The target was a STAS/SEC14 domain-containing protein from Alphaproteobacteria.

Target sequence: MQAKRRRRKRMSKADKGYFEVLEGFPADVVAVAAHGVIDSDDYENTLMPLVNERIEKEGKVHLYFECGEDFEGFTAGAAWDDAKMGLYHLGEFARVAVVTDKEWIRLATKLFAPLMGAEVRVFHLSERDKAREWLTAYEPVRA

Starting nanobody, numbered sequentially along the chain: DVQLVESGGGLVQPGGSLRLSCAASESISGILFLAWYRQGPGEQRELVAVITRGGKAEYADSVKGRFTISRDNAKNMVYLLMSNLRPEDTAVYYCNRLNAYPWGQGTQVTVSS

The predicted pose of the binder on its target:
Amino acid sequence: MQAKRRRRKRMSKADKGYFEVLEGFPADVVAVAAHGVIDSDDYENTLMPLVNERIEKEGKVHLYFECGEDFEGFTAGAAWDDAKMGLYHLGEFARVAVVTDKEWIRLATKLFAPLMGAEVRVFHLSERDKAREWLTAYEPVRA
Amino acid sequence: DVQLVESGGGLVQPGGSLRLSCAASESISGILFLAWYRQGPGEQRELVAVITRGGKAEYADSVKGRFTISRDNAKNMVYLLMSNLRPEDTAVYYCNRLNAYPWGQGTQVTVSS
């Protein structure tokens, strides 16, 4: 019954989204793909716990953030507007790869990148391998 | 949540100018991004301009140099000043918090002689 209600709920909320946790990345890379319309629960229940766990285990981490064709946007919520989940925690990233063909994300990233302490790059969806390579090629300053 | 209401659309001749307004129901001073989008007949909605809390802006290539986004945090207003308008700028224009749902009703801009 729960599965049928989840399917009915998802169909009646066609714009409701989620983060897919991607495999095939090193332990110090948090890799996700956003689908549909992302809300504060998606950040609080999926992305932020993963980021916090990886920071505890790895210290400095990297972010691979993919927005494909089925990504539609965000709900209007205080969490992402206040940037509590993003800006406060993004200082823990060394590199951030934003992988997307969506123009509005590319422009927003240009404005957002100077607010971060991380090195930020935007890649097209056709450049997924380049983004992965760039994140794994990071060499921290040696003591 | 903040409601954003677009106004100021209308019929204008090619080469003309128009200023769109976006009134917010609450303070916008804490909102990191505010943006204008447009949707032409049979087209997908596209970003036109985006402005940060600090006033830094970016523009779609198709409007760069002709359009200026601004925000007045004291009045809770966002503006889009459109100059040198072209028939291709004909669209419903939307004010938004950067592709955030739900969308407003928009304001129609028609560029025609």
């Amino acid at each position: 019954m729960q599965a049928k209600r989840r399917r009915r709920k998802r169909m009646s909320k066609a714009d409701k989204g989620y983060f897919e946790v991607l495999e095939g990345f090193p332990a110090d890379v948090v890799a996700v793909a956003a689908h549909g319309v992302i809300d504060s629960d998606d950040y609080e229940n999926t992305l932020m716990p993963l980021v916090n766990e990886r920071i505890e285990k790895e210290g400095k981490v990297h972010l691979y953030f993919e927005c494909g064709e089925d990504f539609e946007g965000f709900t209007a919520g205080a969490a992402w507007d206040d940037a509590k989940m993003g800006l406060y925690h993004l200082g823990e990233f060394a590199r951030v790869a934003v992988v997307t063909d969506k123009e509005w994300i590319r422009l927003a990233t240009k404005l957002f990148a100077p607010l971060m302490g991380a090195e930020v790059r935007v890649f097209h969806l056709s450049e997924r391998d380049k983004a992965r390579e760039w994140l794994t090629a990071y060499e921290p300053v040696r003591a | 949540d903040v409601q954003l209401v677009e106004s100021g659309g209308g019929l204008v001749q090619p080469g003309g100018s128009l200023r769109l307004s976006c009134a917010a129901s609450e303070s916008i001073s804490g909102i990191l991004f505010l943006a204008w989008y447009r949707q032409g007949p049979g087209e997908q909605r596209e970003l036109v301009a985006v402005i940060t809390r600090g006033g830094k802006a970016e523009y779609a290539d198709s409007v760069k140099g002709r359009f200026t986004i601004s925000r007045d945090n004291a009045k809770n207003m966002v503006y889009l000043l459109m100059s040198n308008l072209r028939p291709e700028d004909t669209a419903v224009y939307y004010c938004n918090r950067l592709n955030a749902y739900p969308w407003g009703q928009g304001t129609q801009v028609t560029v025609s002689s």

All structures and binding effects described here are computed predictions, not experimental findings.

The first mutant was Glu58→Met in the binder's CDR2. The glutamate lay against target helix residues Leu107, Lys110 and Leu111, and formed a salt bridge with the lysine. Once methionine was in the sequence, predicted affinity was far lower. No reliable pose emerged, possibly because a neutral side chain cannot pair with Lys110. The starting design remained the incumbent, the best design so far.

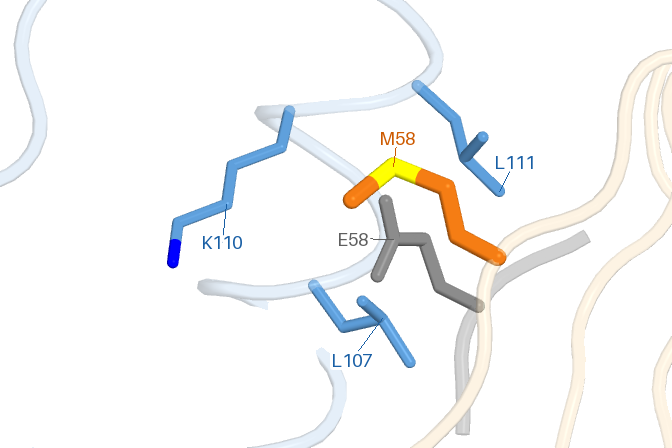
Glu58→Met beside Leu107, Lys110 and Leu111, with the old side chain gray, the new one orange and target residues blue. Here and below, any dashes link polar atoms that lie close in one sampled model; the discussion ignores those that don't recur across predictions.

Ala57→Met + Asn99→Ile came next. In CDR2, Ala57 only grazed the target's Leu111. In CDR3, Asn99 hydrogen-bonded to the backbone of target Glu72, paired backbone to backbone with Phe74 and rested on Trp104. The model suggested that the pair left affinity lower than before. The complex could not be placed with confidence, and the effects of the two substitutions could not be separated.

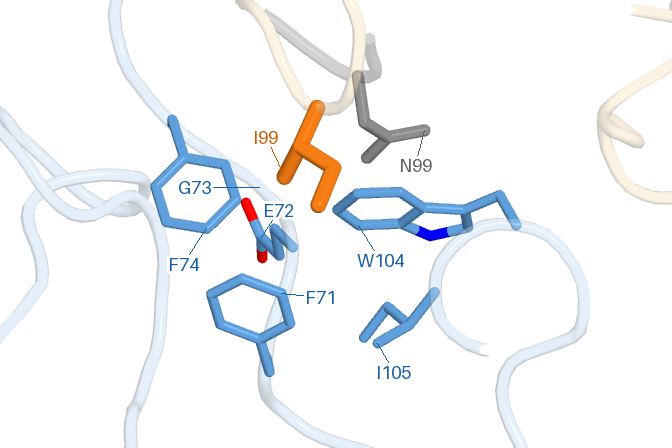
Asn99→Ile, laid onto the incumbent's pose, near target Glu72, Phe74 and Trp104.

Glu58→Val put a short, branched side chain in place of the salt-bridge partner of target Lys110. This variant was predicted to bind far worse, and its pose was uncertain. Two differently shaped hydrophobic residues had now fared alike, suggesting that nonpolar contact with the target's leucines could not stand in for the carboxylate.

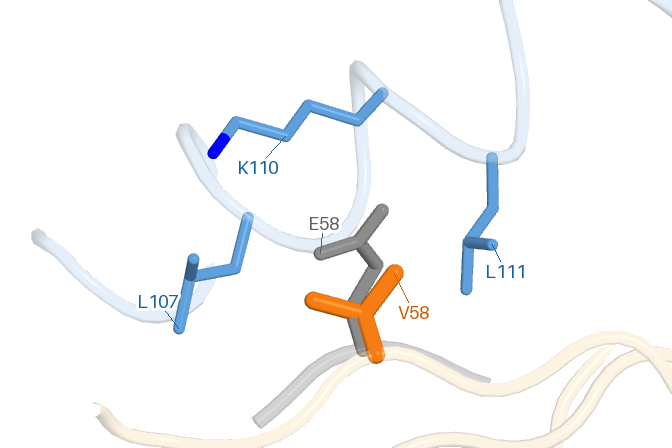
Glu58→Val beside target Leu107, Lys110 and Leu111.

Glu58→Asp + Asn99→Arg shortened the acid facing target Lys110 and placed a long cation where asparagine had met the Glu72–Phe74 loop. With both applied, modelled binding was much reduced. No dependable pose was obtained. Aspartate may have fallen short of the lysine, or arginine may have crowded the loop.

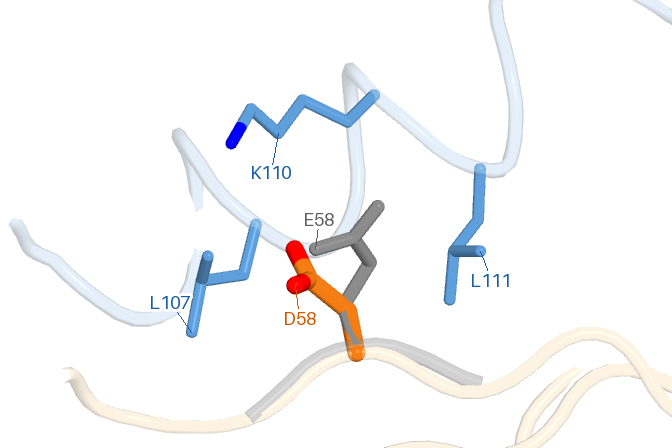
Glu58→Asp, laid onto the incumbent's pose, beside target Leu107, Lys110 and Leu111.

Tyr101→Glu replaced a CDR3 ring that lay on target Val37 and Glu72, at a position whose backbone hydrogen-bonded to Phe74 and Ala76. It left the nanobody a much weaker predicted binder, without a well-defined pose. Loss of the ring's packing and repulsion from Glu72 were both plausible causes.

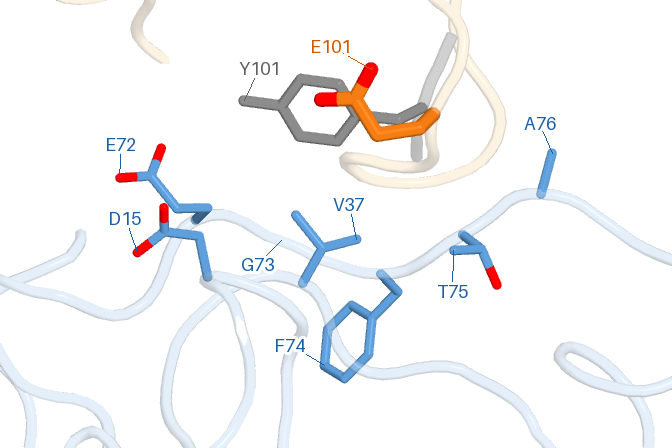
Tyr101→Glu near target Val37, Glu72, Phe74 and Ala76.

Leu32→Glu altered a CDR1 residue that touched target Phe112 and Leu115. Our model estimated that it left binding about unchanged, and it was not retained. The glutamate only brushed target Leu87, Tyr88 and Leu115, so this position may lie at a tolerant edge of the interface. The binder's Glu58 also lost its salt bridge, indicating that the bridge was not needed in every pose.

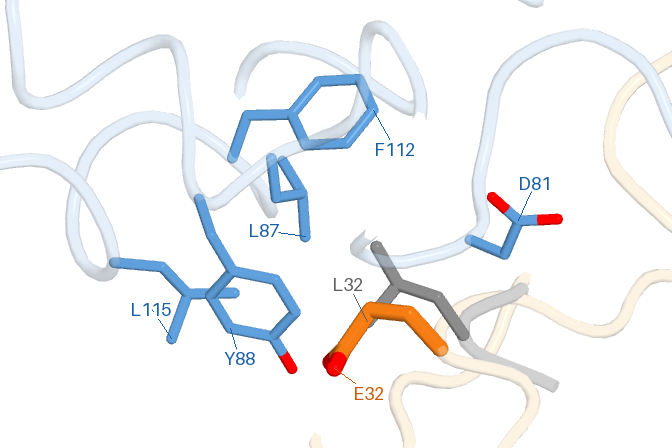
Leu32→Glu near target Leu87, Tyr88, Phe112 and Leu115.

Ala100→Val enlarged a CDR3 residue that scarcely reached target Phe74, Thr75 and Ala76. Once valine was present, computed affinity was higher, and this mutant became the incumbent. Valine packed against target Ala76 and Ala79, while the binder's Ile31 gained contact with target Asp81. The added methyl groups probably filled space that alanine had left open.

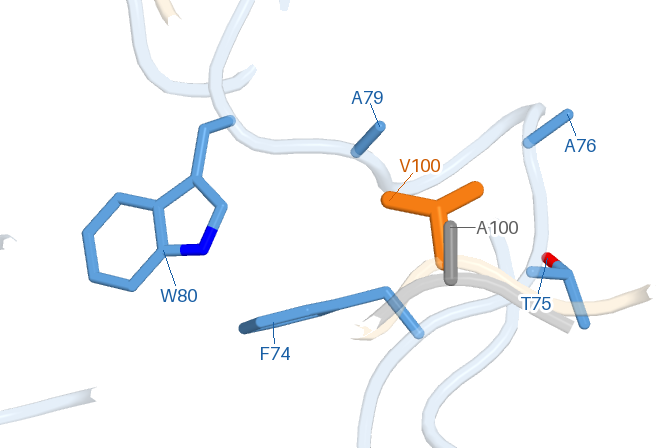
Ala100→Val near target Phe74, Thr75, Ala76 and Ala79.

Phe33→Asn + Thr52→Gln was made on this new background. Phe33 in CDR1 contacted target Trp80, Leu111 and Phe112, and Thr52 in CDR2 contacted Leu111. The model suggested that affinity fell far below the incumbent's, and it offered no trustworthy pose. Polar amides were probably poor partners for this hydrophobic surface, although neither was tested alone.

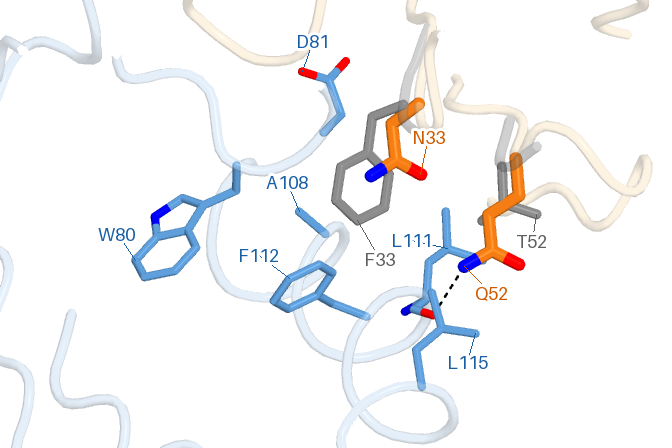
Phe33→Asn + Thr52→Gln near target Trp80, Leu111 and Phe112.

Ile31→Ala + Tyr101→His changed the CDR1 residue lying on target Asp81 and the ring lying on Val37 and Glu72. The variant was expected to bind worse. Ala31 hardly reached Asp81. His101 touched target Val37 and Gly73 and hydrogen-bonded to the backbones of Glu72, Phe74 and Ala76. The added hydrogen bonds apparently did not offset the smaller nonpolar surface, but either substitution could have been responsible.

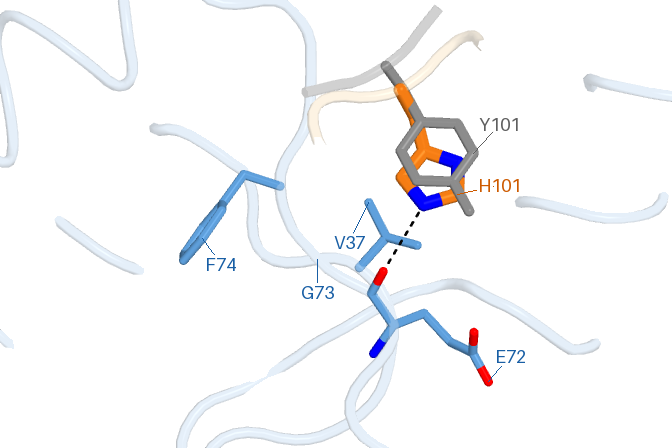
Tyr101→His near target Val37, Glu72, Gly73 and Phe74.

Tyr101→Phe removed only the hydroxyl from the ring on target Val37 and Glu72. With it applied, predicted binding was maintained, and the incumbent kept its tyrosine. Phenylalanine preserved both contacts and the backbone pairing with target Phe74. The ring therefore seemed to matter more than the hydroxyl.

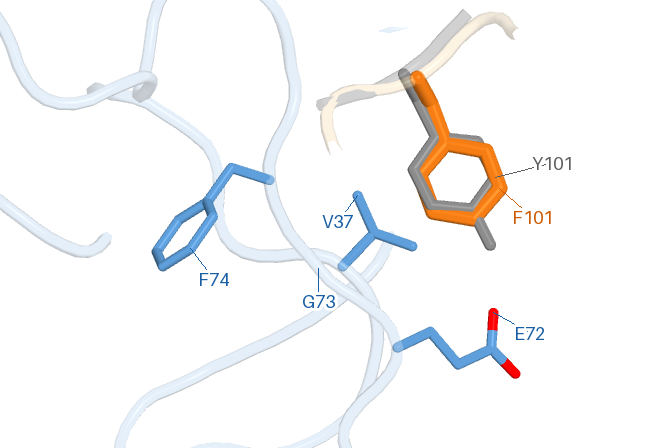
Tyr101→Phe near target Val37, Glu72 and Phe74.

Asn99→Leu + Val100→Gly altered neighboring CDR3 residues, one bonded to the target's Glu72–Phe74 loop and the other seated on Ala76 and Ala79. The pair left the nanobody a far weaker binder in the prediction, with no convincing pose. Leucine has no polar side-chain group, and glycine gives up valine's packing while loosening the backbone, so both may have contributed.

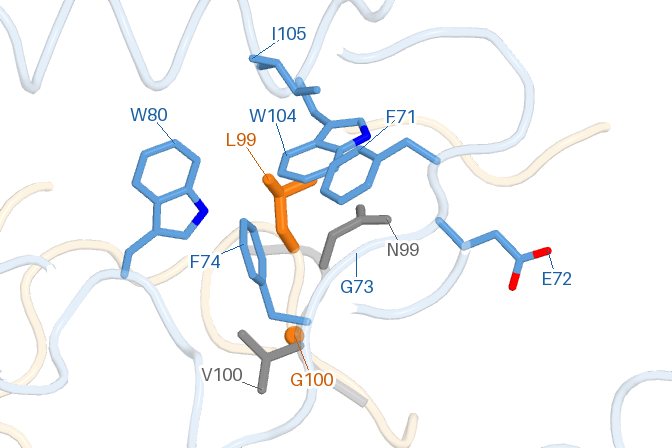
Asn99→Leu + Val100→Gly, laid onto the incumbent's pose, near target Glu72, Phe74, Trp80 and Trp104.

Val50→Ile + Thr52→Ile enlarged two CDR2 residues that both touched target Leu111. Our model estimated that this greatly boosted binding, and the mutant became the incumbent. Both isoleucines kept that contact, with Ile50 also reaching target Ala108 and Ile52 reaching Phe112. Fuller coverage of the hydrophobic helix face was the likely reason, though the gain could not be assigned to either one. It came even though the binder's Ile31 contact and Arg97 salt bridge with target Asp81 were lost.

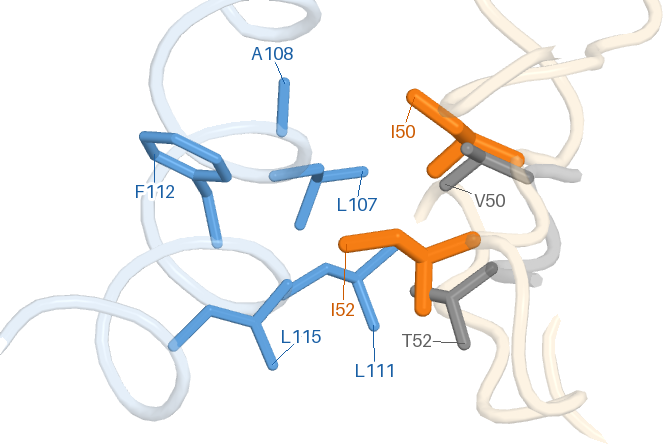
Val50→Ile + Thr52→Ile near target Ala108, Leu111 and Phe112.

Phe33→Glu + Leu98→Val followed on that background. Phe33 now covered target Ala108, Leu111 and Phe112, while Leu98 in CDR3 lay on Trp104 and Ala108. Once both substitutions were in place, expected affinity was far lower. Glu33 retained only Phe112, Val98 retained only Trp104, and the binder's Val100 lost target Ala79. Together, the charge and the shorter side chain probably undermined the hydrophobic core of the interface.

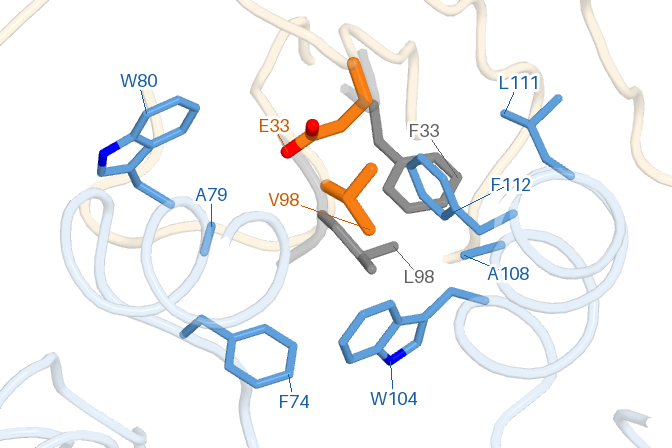
Phe33→Glu + Leu98→Val near target Trp104, Ala108, Leu111 and Phe112.

Asn99→Leu was then tested alone, replacing the amide that sat between the target's Glu72 backbone and Trp104. The model suggested that it left affinity much lower than before. Leucine kept the backbone pairing with target Phe74 and packed against Phe74 and Trp104, but the Glu72 hydrogen bond disappeared. The binder's Leu98 also lost Trp104, and Val100 lost Ala79. That hydrogen bond may have helped seat CDR3, consistent with the earlier mutants carrying leucine or isoleucine here.

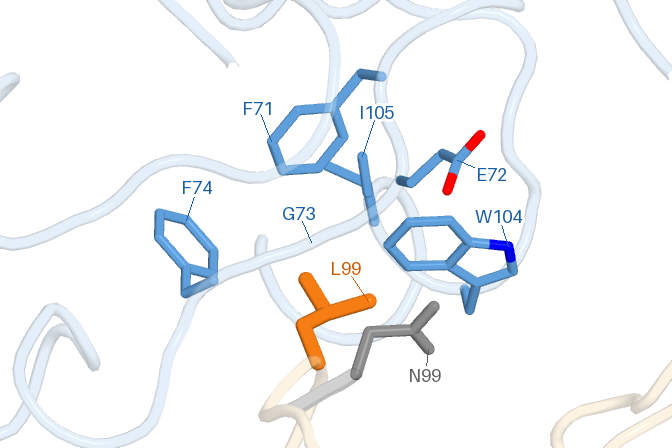
Asn99→Leu near target Glu72, Phe74 and Trp104.

Glu58→Asp + Asn99→Arg was repeated on the isoleucine-bearing incumbent, where Glu58 still paired with target Lys110 and Asn99 with the Glu72 backbone. The variant was predicted to bind worse. Asp58 touched target Leu107 and Leu111 but lost Lys110. Arg99 preserved the asparagine's contacts, and the binder's Arg97 regained its salt bridge with target Asp81. The shorter acid was a plausible cause, but a cost from arginine's bulk could not be excluded.

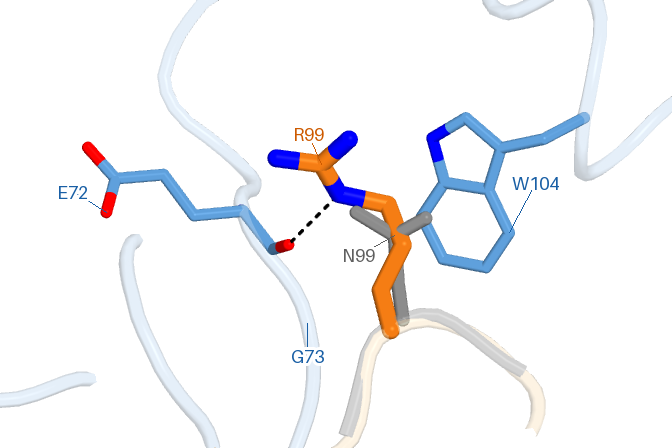
Asn99→Arg near target Glu72, Gly73 and Trp104.

The best design overall carried Val50→Ile + Thr52→Ile + Ala100→Val. It was predicted to bind far better than the starting nanobody, with a confidently modelled interface that also included a salt bridge from the binder's Arg53 to target Asp82.

Final sequence: DVQLVESGGGLVQPGGSLRLSCAASESISGILFLAWYRQGPGEQRELVAIIIRGGKAEYADSVKGRFTISRDNAKNMVYLLMSNLRPEDTAVYYCNRLNVYPWGQGTQVTVSS

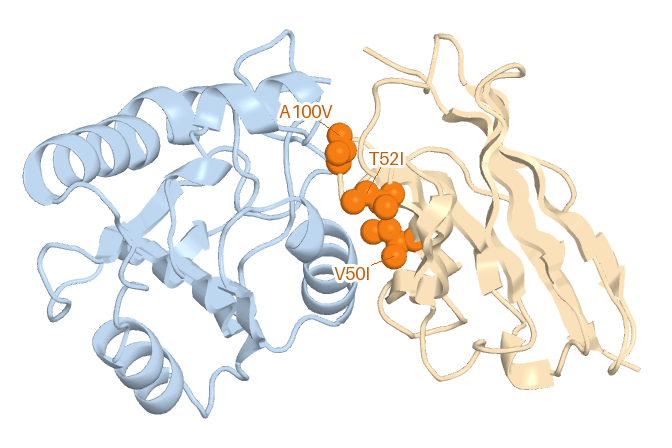
The final complex, with the target pale blue, the binder pale orange and the side chains that differ from the start as orange spheres.

The predictions favored hydrophobic coverage of the target helix bearing Trp104, Leu107, Ala108, Leu111 and Phe112, supplied by the binder's Phe33, Leu47, Ile50, Ile52 and Leu98. At the edge of that surface, they favored glutamate at binder position 58, long enough to reach target Lys110. In CDR3, they favored asparagine at 99 to bond with the target's Glu72 backbone, valine at 100 against Ala76 and Ala79, and tyrosine or phenylalanine at 101 over Val37, with backbone pairing to Phe74 preserved. Binder position 32 tolerated a charge, and contacts with target Asp81 appeared dispensable. The predictions argued against hydrophobic replacements at binder positions 58 and 99, an acid at 101, and combinations that made the helix-facing residues polar or smaller.